Scientist: The target is N-acetylmuramoyl-L-alanine amidase, an enzyme that cleaves bacterial cell wall peptidoglycan.

Its sequence is: MKICITVGHSILKGGKSTGVNGIVDEYNYNKKLAPMLAEMLISQGNTVDVIICPERHFMSEREEFFYRVPKVNSGKYDLLVELHLNKADGTQCGTEVLYYGKEGLEYAKRVSNRLGELFENRGAKKRENLYILRNTNPVAIQIESFFCDNVNDCNKANESGYDYIARLITEGILNKDINM

The starting minibinder, 64 residues long, is: MEVEVEGEPVDEESAEIAELFREVLLRRGSIGELRLIIFFLDRDGPEEVELVLRSRRRRRRRRR

Backbone model:
């Protein structure tokens, strides 16, 4: 497959946060997860592009999407994978994968089930109003890997390392076990 | 194993991101190509840095 990985940002130009302010920083975590995930997908015979929007370069989340979405759509990808972390009130935990259409549902189920081996499995969730899912041409999923404001989730993530979480995501995407 | 980076980072931040990817490719040993696109917006409009990281096996190294 030709796969696009995108990393969201947590702080806009001008210092306003659009990301999560928790025990783990969403952008910093996913910027380190992305190279591991990309490497594993390449090792399995896929073509991978990664798009990163560094912090403090855009005035709004909408401005960032205005440039990122056309870039994704021009690349003719089979799958778009957007990396996120979840946040609520500090007491919610688990993993969920957001999707728009029926093909995205299959990826979302598999990825959430694999991440559910480590985190509470909140499942695949349809999100028709997410701009990145709605406006990109590829089959798209948004991975909310864990709650960055939940102590137990963050401990599990830190103790497991990026390579284990990237393996779980890769196994879900490709629907096979990976012996790493 | 070696990882060649084609293209030029434009600032410290883009160079840091490129190094994160280069280090992973180098350490994990996958042979292939990764296209990394870094977006930023300057006062004159959108700009992007496009880097191509190519990993390949070094010339024969004996472990015996």
């Amino acid at each position: 497959m030709k796969i696009c990985i995108t990393v969201g940002h947590s702080i806009l130009k001008g210092g306003k946060s659009t990301g999560v302010n928790g025990i783990v920083d969403e952008y910093n975590y996913n910027k380190k997860l992305a190279p591991m995930l990309a490497e594993m997908l390449i090792s399995q015979g896929n073509t991978v592009d990664v798009i990163i929007c560094p912090e403090r370069h855009f005035m709004s989340e909408r401005e960032e999407f205005f440039y990122r979405v056309p870039k994704v759509n021009s690349g003719k990808y089979d799958l778009l994978v957007e990396l996120h972390l979840n946040k609520a009130d500090g007491t919610q935990c688990g993993t969920e994968v957001l999707y728009y259409g029926k093909e995205g549902l299959e990826y979302a189920k598999r990825v959430s089930n694999r991440l559910g081996e480590l985190f509470e499995n909140r499942g695949a969730k349809k999100r028709e109003n997410l701009y990145i899912l709605r406006n990109t041409n590829p089959v798209a999923i948004q991975i909310e890997s864990f709650f960055c404001d939940n102590v137990n989730d963050c401990n599990k993530a830190n103790e497991s390392g990026y390579d284990y979480i990237a393996r779980l995501i890769t196994e879900g995407i490709l629907n096979k076990d990976i012996n790493m | 194993m070696e990882v060649e980076v084609e293209g030029e980072p434009v600032d410290e931040e883009s160079a840091e991101i490129a190094e994160l990817f280069r280090e992973v490719l180098l350490r994990r040993g996958s042979i292939g190509e990764l296209r990394l696109i870094i977006f930023f917006l300057d006062r004159d409009g959108p700009e992007e840095v496009e880097l191509v990281l190519r990993s390949r096996r070094r010339r024969r190294r004996r472990r015996r």

Where does it sit?

Colleague: Its second strand pairs with the target strand around Val50 and Ile52, while its helix lies against the target helix bearing Pro35, Met36 and Glu39. All structures and outcomes here are computed, not measured.

Scientist: Call the best design so far the baseline. If it acquires Glu48Gln, which way does binding move?

Colleague: Probably nowhere; the prediction stays flat. Glu48, on the binder's third strand, forms a salt bridge with target Lys71, which neutral glutamine only grazes. Binder Arg35 also loses its bridge to target Asp49, so neither pairing seems essential.

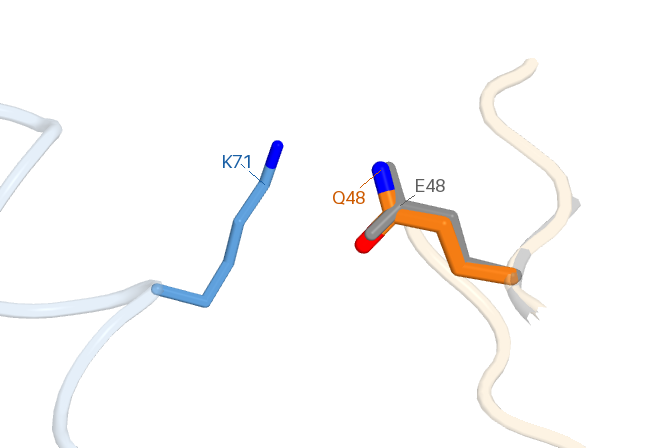
Glu48Gln is shown beside target Lys71, with the old side chain gray, the new one orange and the target blue. Only one of the repeated predictions is pictured each time, with dashes for its possible hydrogen bonds; a bond that most other predictions lack is treated as absent in the text.

Scientist: Does Leu25Thr improve, impair or maintain binding?

Colleague: It is predicted to impair it severely. Leu25, on the binder helix, rests against target Glu39, and with threonine no reliable pose emerges. Threonine is smaller, more polar and less suited to helices, any of which could matter.

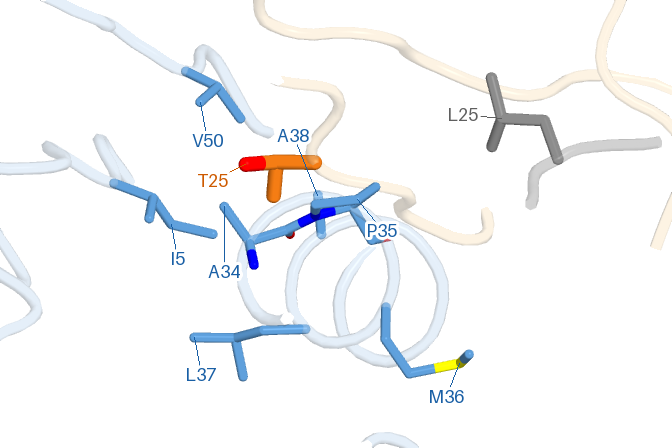
Leu25Thr is overlaid on the baseline pose near target Ala34, Pro35 and Ala38.

Scientist: Is binding better after Leu34Phe?

Colleague: No, it is modelled as worse. On the binder's second strand, Leu34 nestles among target Ala38, Ile42 and Val48. Phenylalanine keeps only Ile42, suggesting that the ring fits poorly between the target's helix and strand.

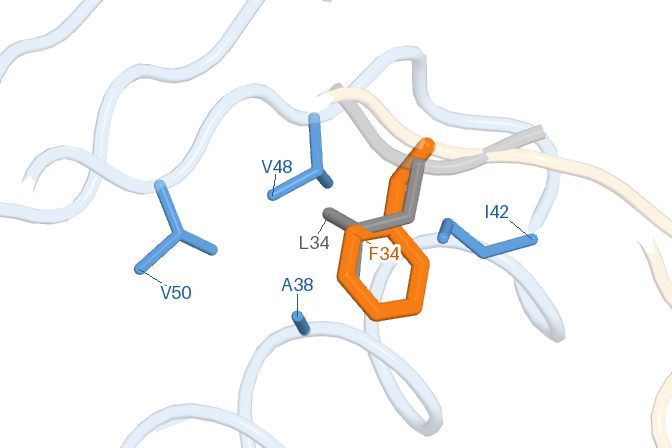
Leu34Phe is shown with target Ala38, Ile42, Val48 and Val50.

Scientist: Is the Arg28Leu candidate tighter or looser than the baseline?

Colleague: Far looser, by prediction. Arg28 on the binder helix lies against target Met36 and forms a salt bridge with Glu39. The leucine candidate cannot be placed with confidence, perhaps because it lacks both the reach and the charge.

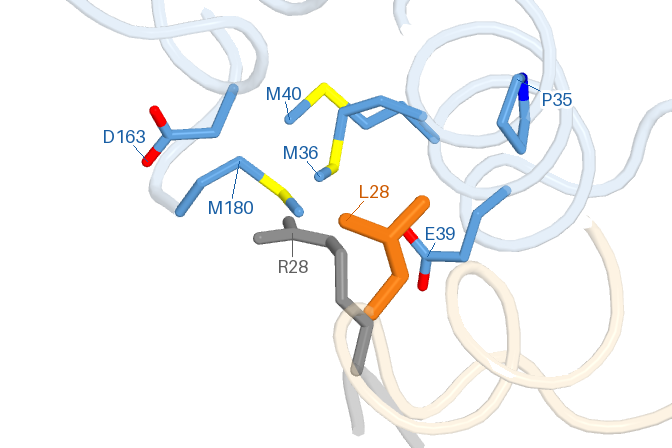
Arg28Leu is overlaid on the baseline pose near target Met36, Glu39 and Asp163.

Scientist: Does Glu13Ile + Phe39Leu + Glu50Tyr raise binding?

Colleague: It doesn't; predicted binding falls sharply. In the binder helix, Glu13 touches target Pro54 and hydrogen-bonds to His57, whereas isoleucine meets Glu55. Binder Phe39 contacts target Ile51, Cys53, Phe58 and Lys71 and pairs with the Ile52 backbone; leucine trades all that for a backbone hydrogen bond to target Tyr67. Binder Glu50 brushes target Lys71, and tyrosine there finds no lasting partner. No single mutation can be blamed.

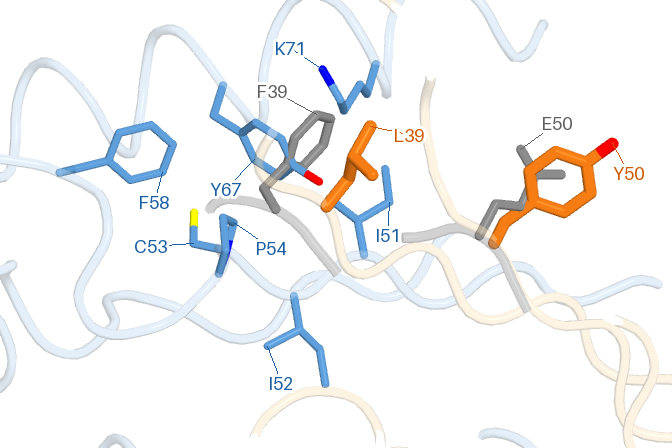
Phe39Leu and Glu50Tyr are shown with target Ile51, Phe58, Tyr67 and Lys71.

Scientist: Which way would binding move with Phe21Ile?

Colleague: Steeply downward, the predictions say. Phe21 reaches from the binder helix to target Ala34, Pro35, Val50 and Ile52. Isoleucine yields no dependable pose, plausibly because a short, branched side chain cannot span that hydrophobic patch.

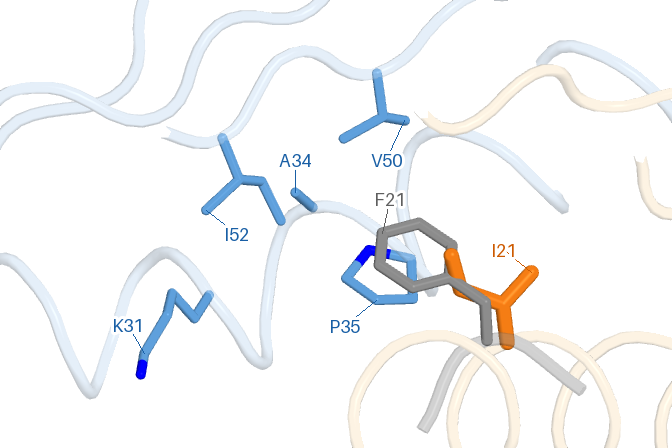
Phe21Ile is shown with target Ala34, Pro35, Val50 and Ile52.

Scientist: What is your estimate for Arg35Asn + Phe40Ile + Pro46Ile?

Colleague: It is expected to impair binding greatly. In the baseline, binder Arg35 forms a salt bridge with target Asp49, Phe40 leans on target His57, and Pro46 meets target Tyr67. The candidate has no trustworthy pose, so contacts cannot tell us which change hurts.

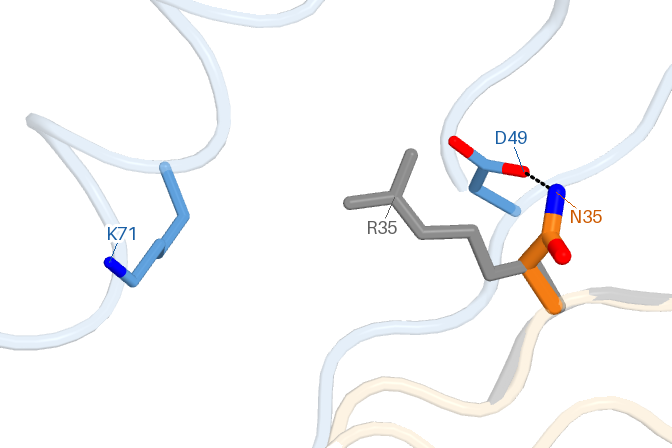
Arg35Asn is shown with target Asp49 and Lys71.

Scientist: Is binding better after Phe21Met + Ser30Arg + Arg35Tyr?

Colleague: No, it is computed to be much worse, with no convincing placement. The binder gives up the Phe21 ring, the hydrogen bond from loop residue Ser30 to target Glu39, and the charge facing target Asp49. Losing the ring may contribute, as Phe21Ile suggests, but it isn't isolated here.

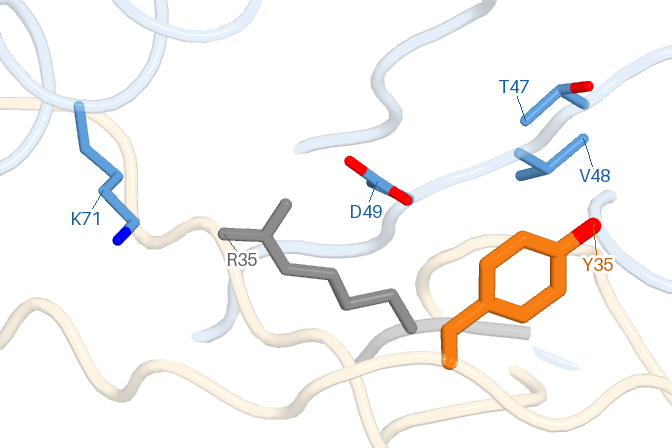
Arg35Tyr is overlaid on the baseline pose near target Thr47, Val48 and Asp49.

Scientist: Is Arg28Lys tighter or looser?

Colleague: Neither; predicted affinity about matches the baseline, which stays. Lysine still lies against target Glu39, but leaves Met36 and forms its salt bridge with target Asp163 instead. Set beside leucine, this suggests that a long, positive side chain suits this acidic area.

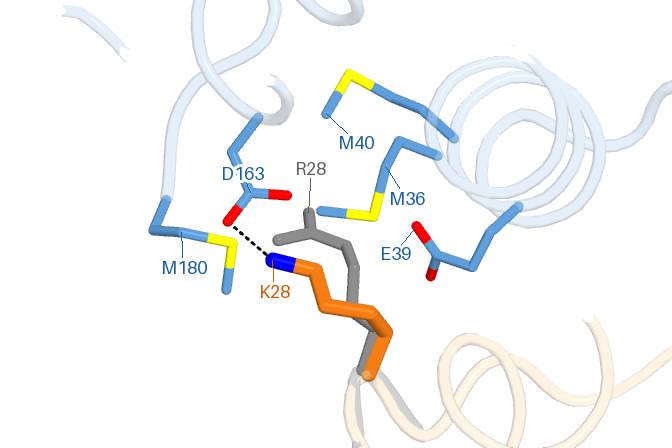
Arg28Lys is shown with target Met36, Glu39 and Asp163.

Scientist: Does Leu41Arg raise binding?

Colleague: It does in the prediction, and this candidate becomes the baseline. Leu41, on the binder's second strand, touches target Phe58 and Glu63. Arginine forms a salt bridge with Glu63, rests against target His57 and makes a backbone hydrogen bond to it. The gain plausibly comes from giving an acidic neighbor a charged partner.

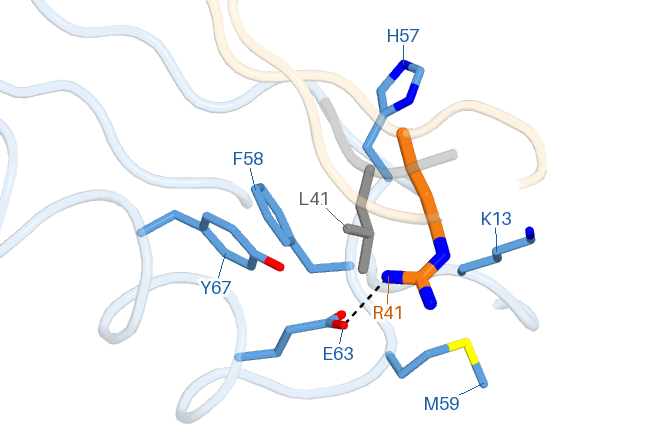
Leu41Arg is shown with target His57, Phe58 and Glu63.

Scientist: If that baseline acquires Arg28Phe + Glu33Asn + Leu36Met, where does binding go?

Colleague: Far downward, as modelled, and the pose becomes uncertain. Phenylalanine cannot keep Arg28's salt bridge to target Glu39. On the binder strand, Glu33 only skims target Ile42 and Val48, while Leu36 sits against Val50 and Ile52. The lost positive charge is one suspect among several.

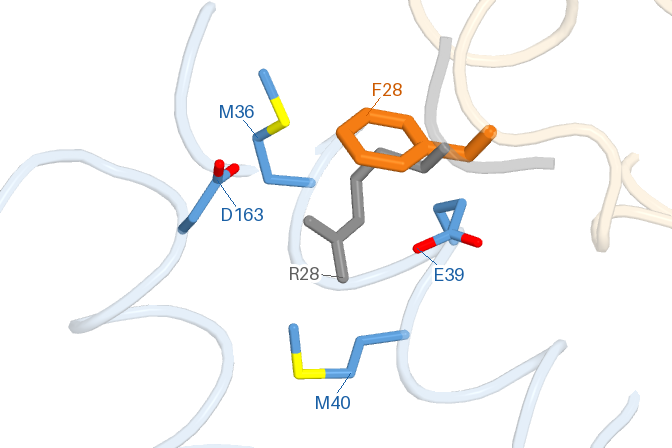
Arg28Phe is shown with target Met36, Glu39, Met40 and Asp163.

Scientist: Does Leu25Phe improve, impair or maintain binding?

Colleague: It is predicted to maintain it, so leucine stays. The ring keeps the contact with target Glu39 and adds Ile42, while binder Leu34 shifts from target Ala38 toward Asp49 and Val50. Given the threonine result, this position seems to need a sizable hydrophobic residue.

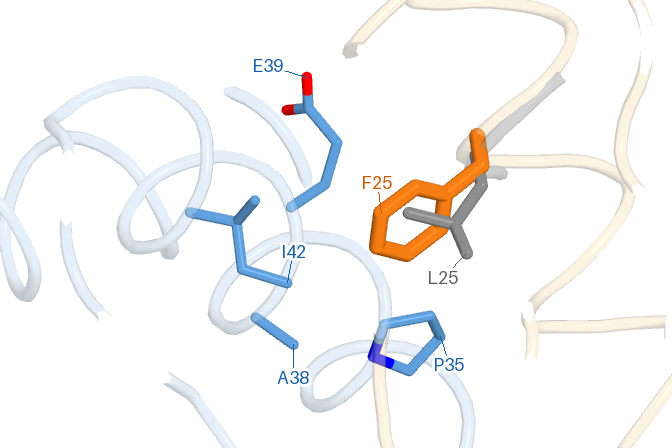
Leu25Phe is shown with target Pro35, Ala38, Glu39 and Ile42.

Scientist: Is binding better after Asp11Phe + Arg27Phe + Ser30Ala?

Colleague: No, the prediction is far worse, without a credible pose. In the baseline, binder loop residue Asp11 has no stable target contact, and helix residue Arg27 hardly reaches target Met36. Alanine removes the Ser30 hydroxyl beside target Glu39. That loss or the two new aromatic groups could be responsible.

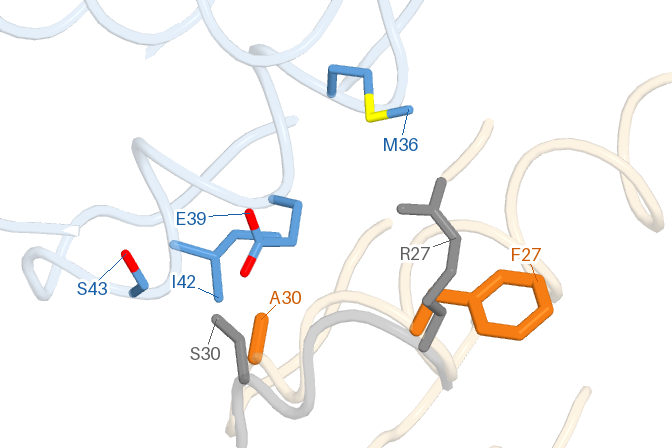
Ser30Ala and Arg27Phe are shown with target Met36, Glu39, Ile42 and Ser43.

Scientist: Is Arg28Tyr + Ser30Lys + Arg41Tyr tighter or looser?

Colleague: Looser, by computation. Binder Tyr28 still touches target Met36 and Glu39, and Tyr41 touches target His57 and Glu63, but both salt bridges vanish. Binder Lys30 loses serine's hydrogen bond and just grazes target Glu39 and Ser43. Packing apparently doesn't replace these polar contacts, though their shares are unknown.

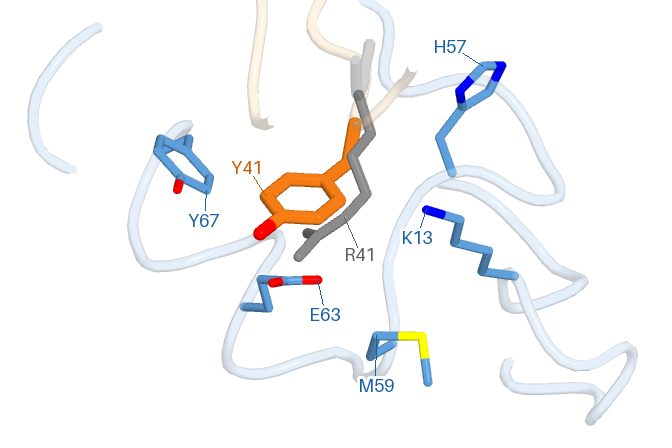
Arg41Tyr is shown with target His57, Met59 and Glu63.

Scientist: Does Phe39Pro + Phe40Tyr + Pro46Leu raise binding?

Colleague: It does, as predicted, and all three mutations join the baseline. Binder Pro39 keeps target Cys53, Phe58 and Tyr67 and adds Pro54, while giving up Ile51, Arg68 and Lys71. Having no amide hydrogen, it also loses the backbone bond to target Ile52. Binder Tyr40 stays on target His57, and Leu46 meets target Phe58, Glu63 and Tyr67, just as proline does in the preceding baseline. Elsewhere, binder Arg41 gains target Met59, and Glu48 hydrogen-bonds to target Tyr67. The strands may settle better around the target loop, but no mutation can take the credit alone.

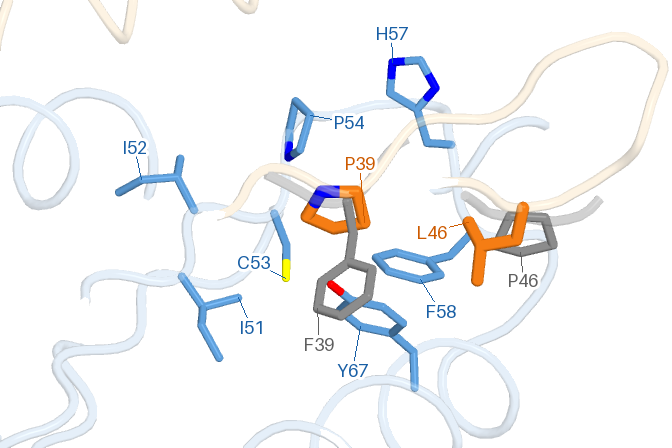
Phe39Pro and Pro46Leu are shown with target Cys53, Pro54, Phe58 and Tyr67.

Scientist: Which way would binding move with Val52Ile in the binder?

Colleague: Probably nowhere; computed binding is about level, and valine stays. Neither residue at this third-strand position holds a contact with the target. Binder Leu46 loses touch with target Glu63 at no evident cost.

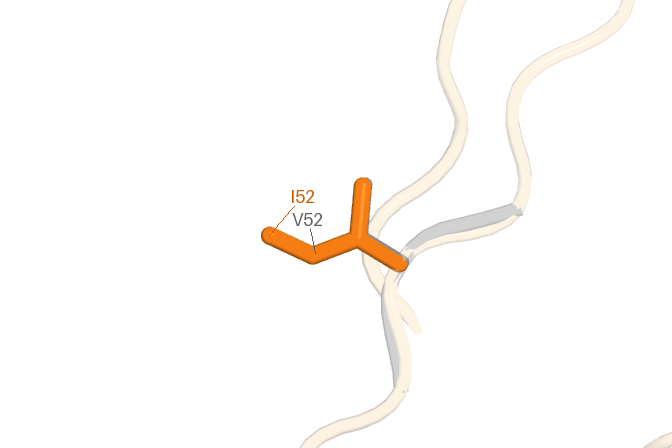
Val52Ile is shown on the binder, with no target residue near enough to draw.

Scientist: Which design is best overall?

Colleague: The one carrying Phe39Pro + Phe40Tyr + Leu41Arg + Pro46Leu. It is predicted to bind far better than the start, with a confidently modelled interface.

Its sequence is: MEVEVEGEPVDEESAEIAELFREVLLRRGSIGELRLIIPYRDRDGLEEVELVLRSRRRRRRRRR

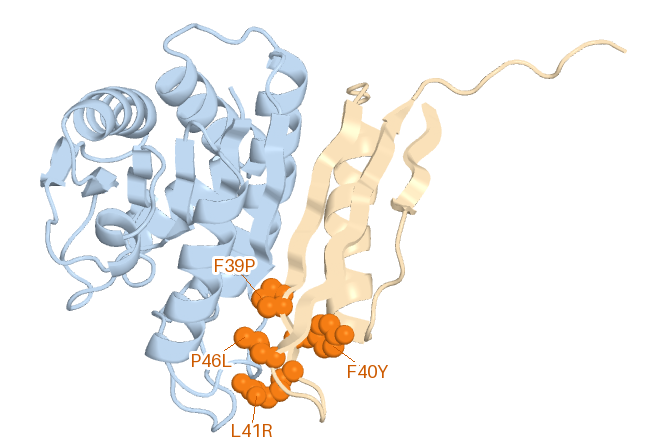
The final complex has the target in pale blue and the binder in pale orange, with side chains changed from the start as orange spheres.

Scientist: So what does this target want from a binder?

Colleague: The predictions favor backbone pairing from binder positions 35 and 37 to target Val50 and Ile52, surrounded by hydrophobic packing. On the binder, that means an aromatic ring at 21, leucine or phenylalanine at 25, and leucine at 34. They also favor positive charge near the target's acids: arginine or lysine at 28 near Glu39, and arginine at 41 facing Glu63. Binder Pro39, Tyr40 and Leu46 are favored as a set around target His57, Phe58 and Tyr67. Binder Ser30 looks worth keeping, though it changes only alongside other mutations.

They disfavor threonine at 25, isoleucine at 21, a bulky ring at 34, and uncharged replacements at 28.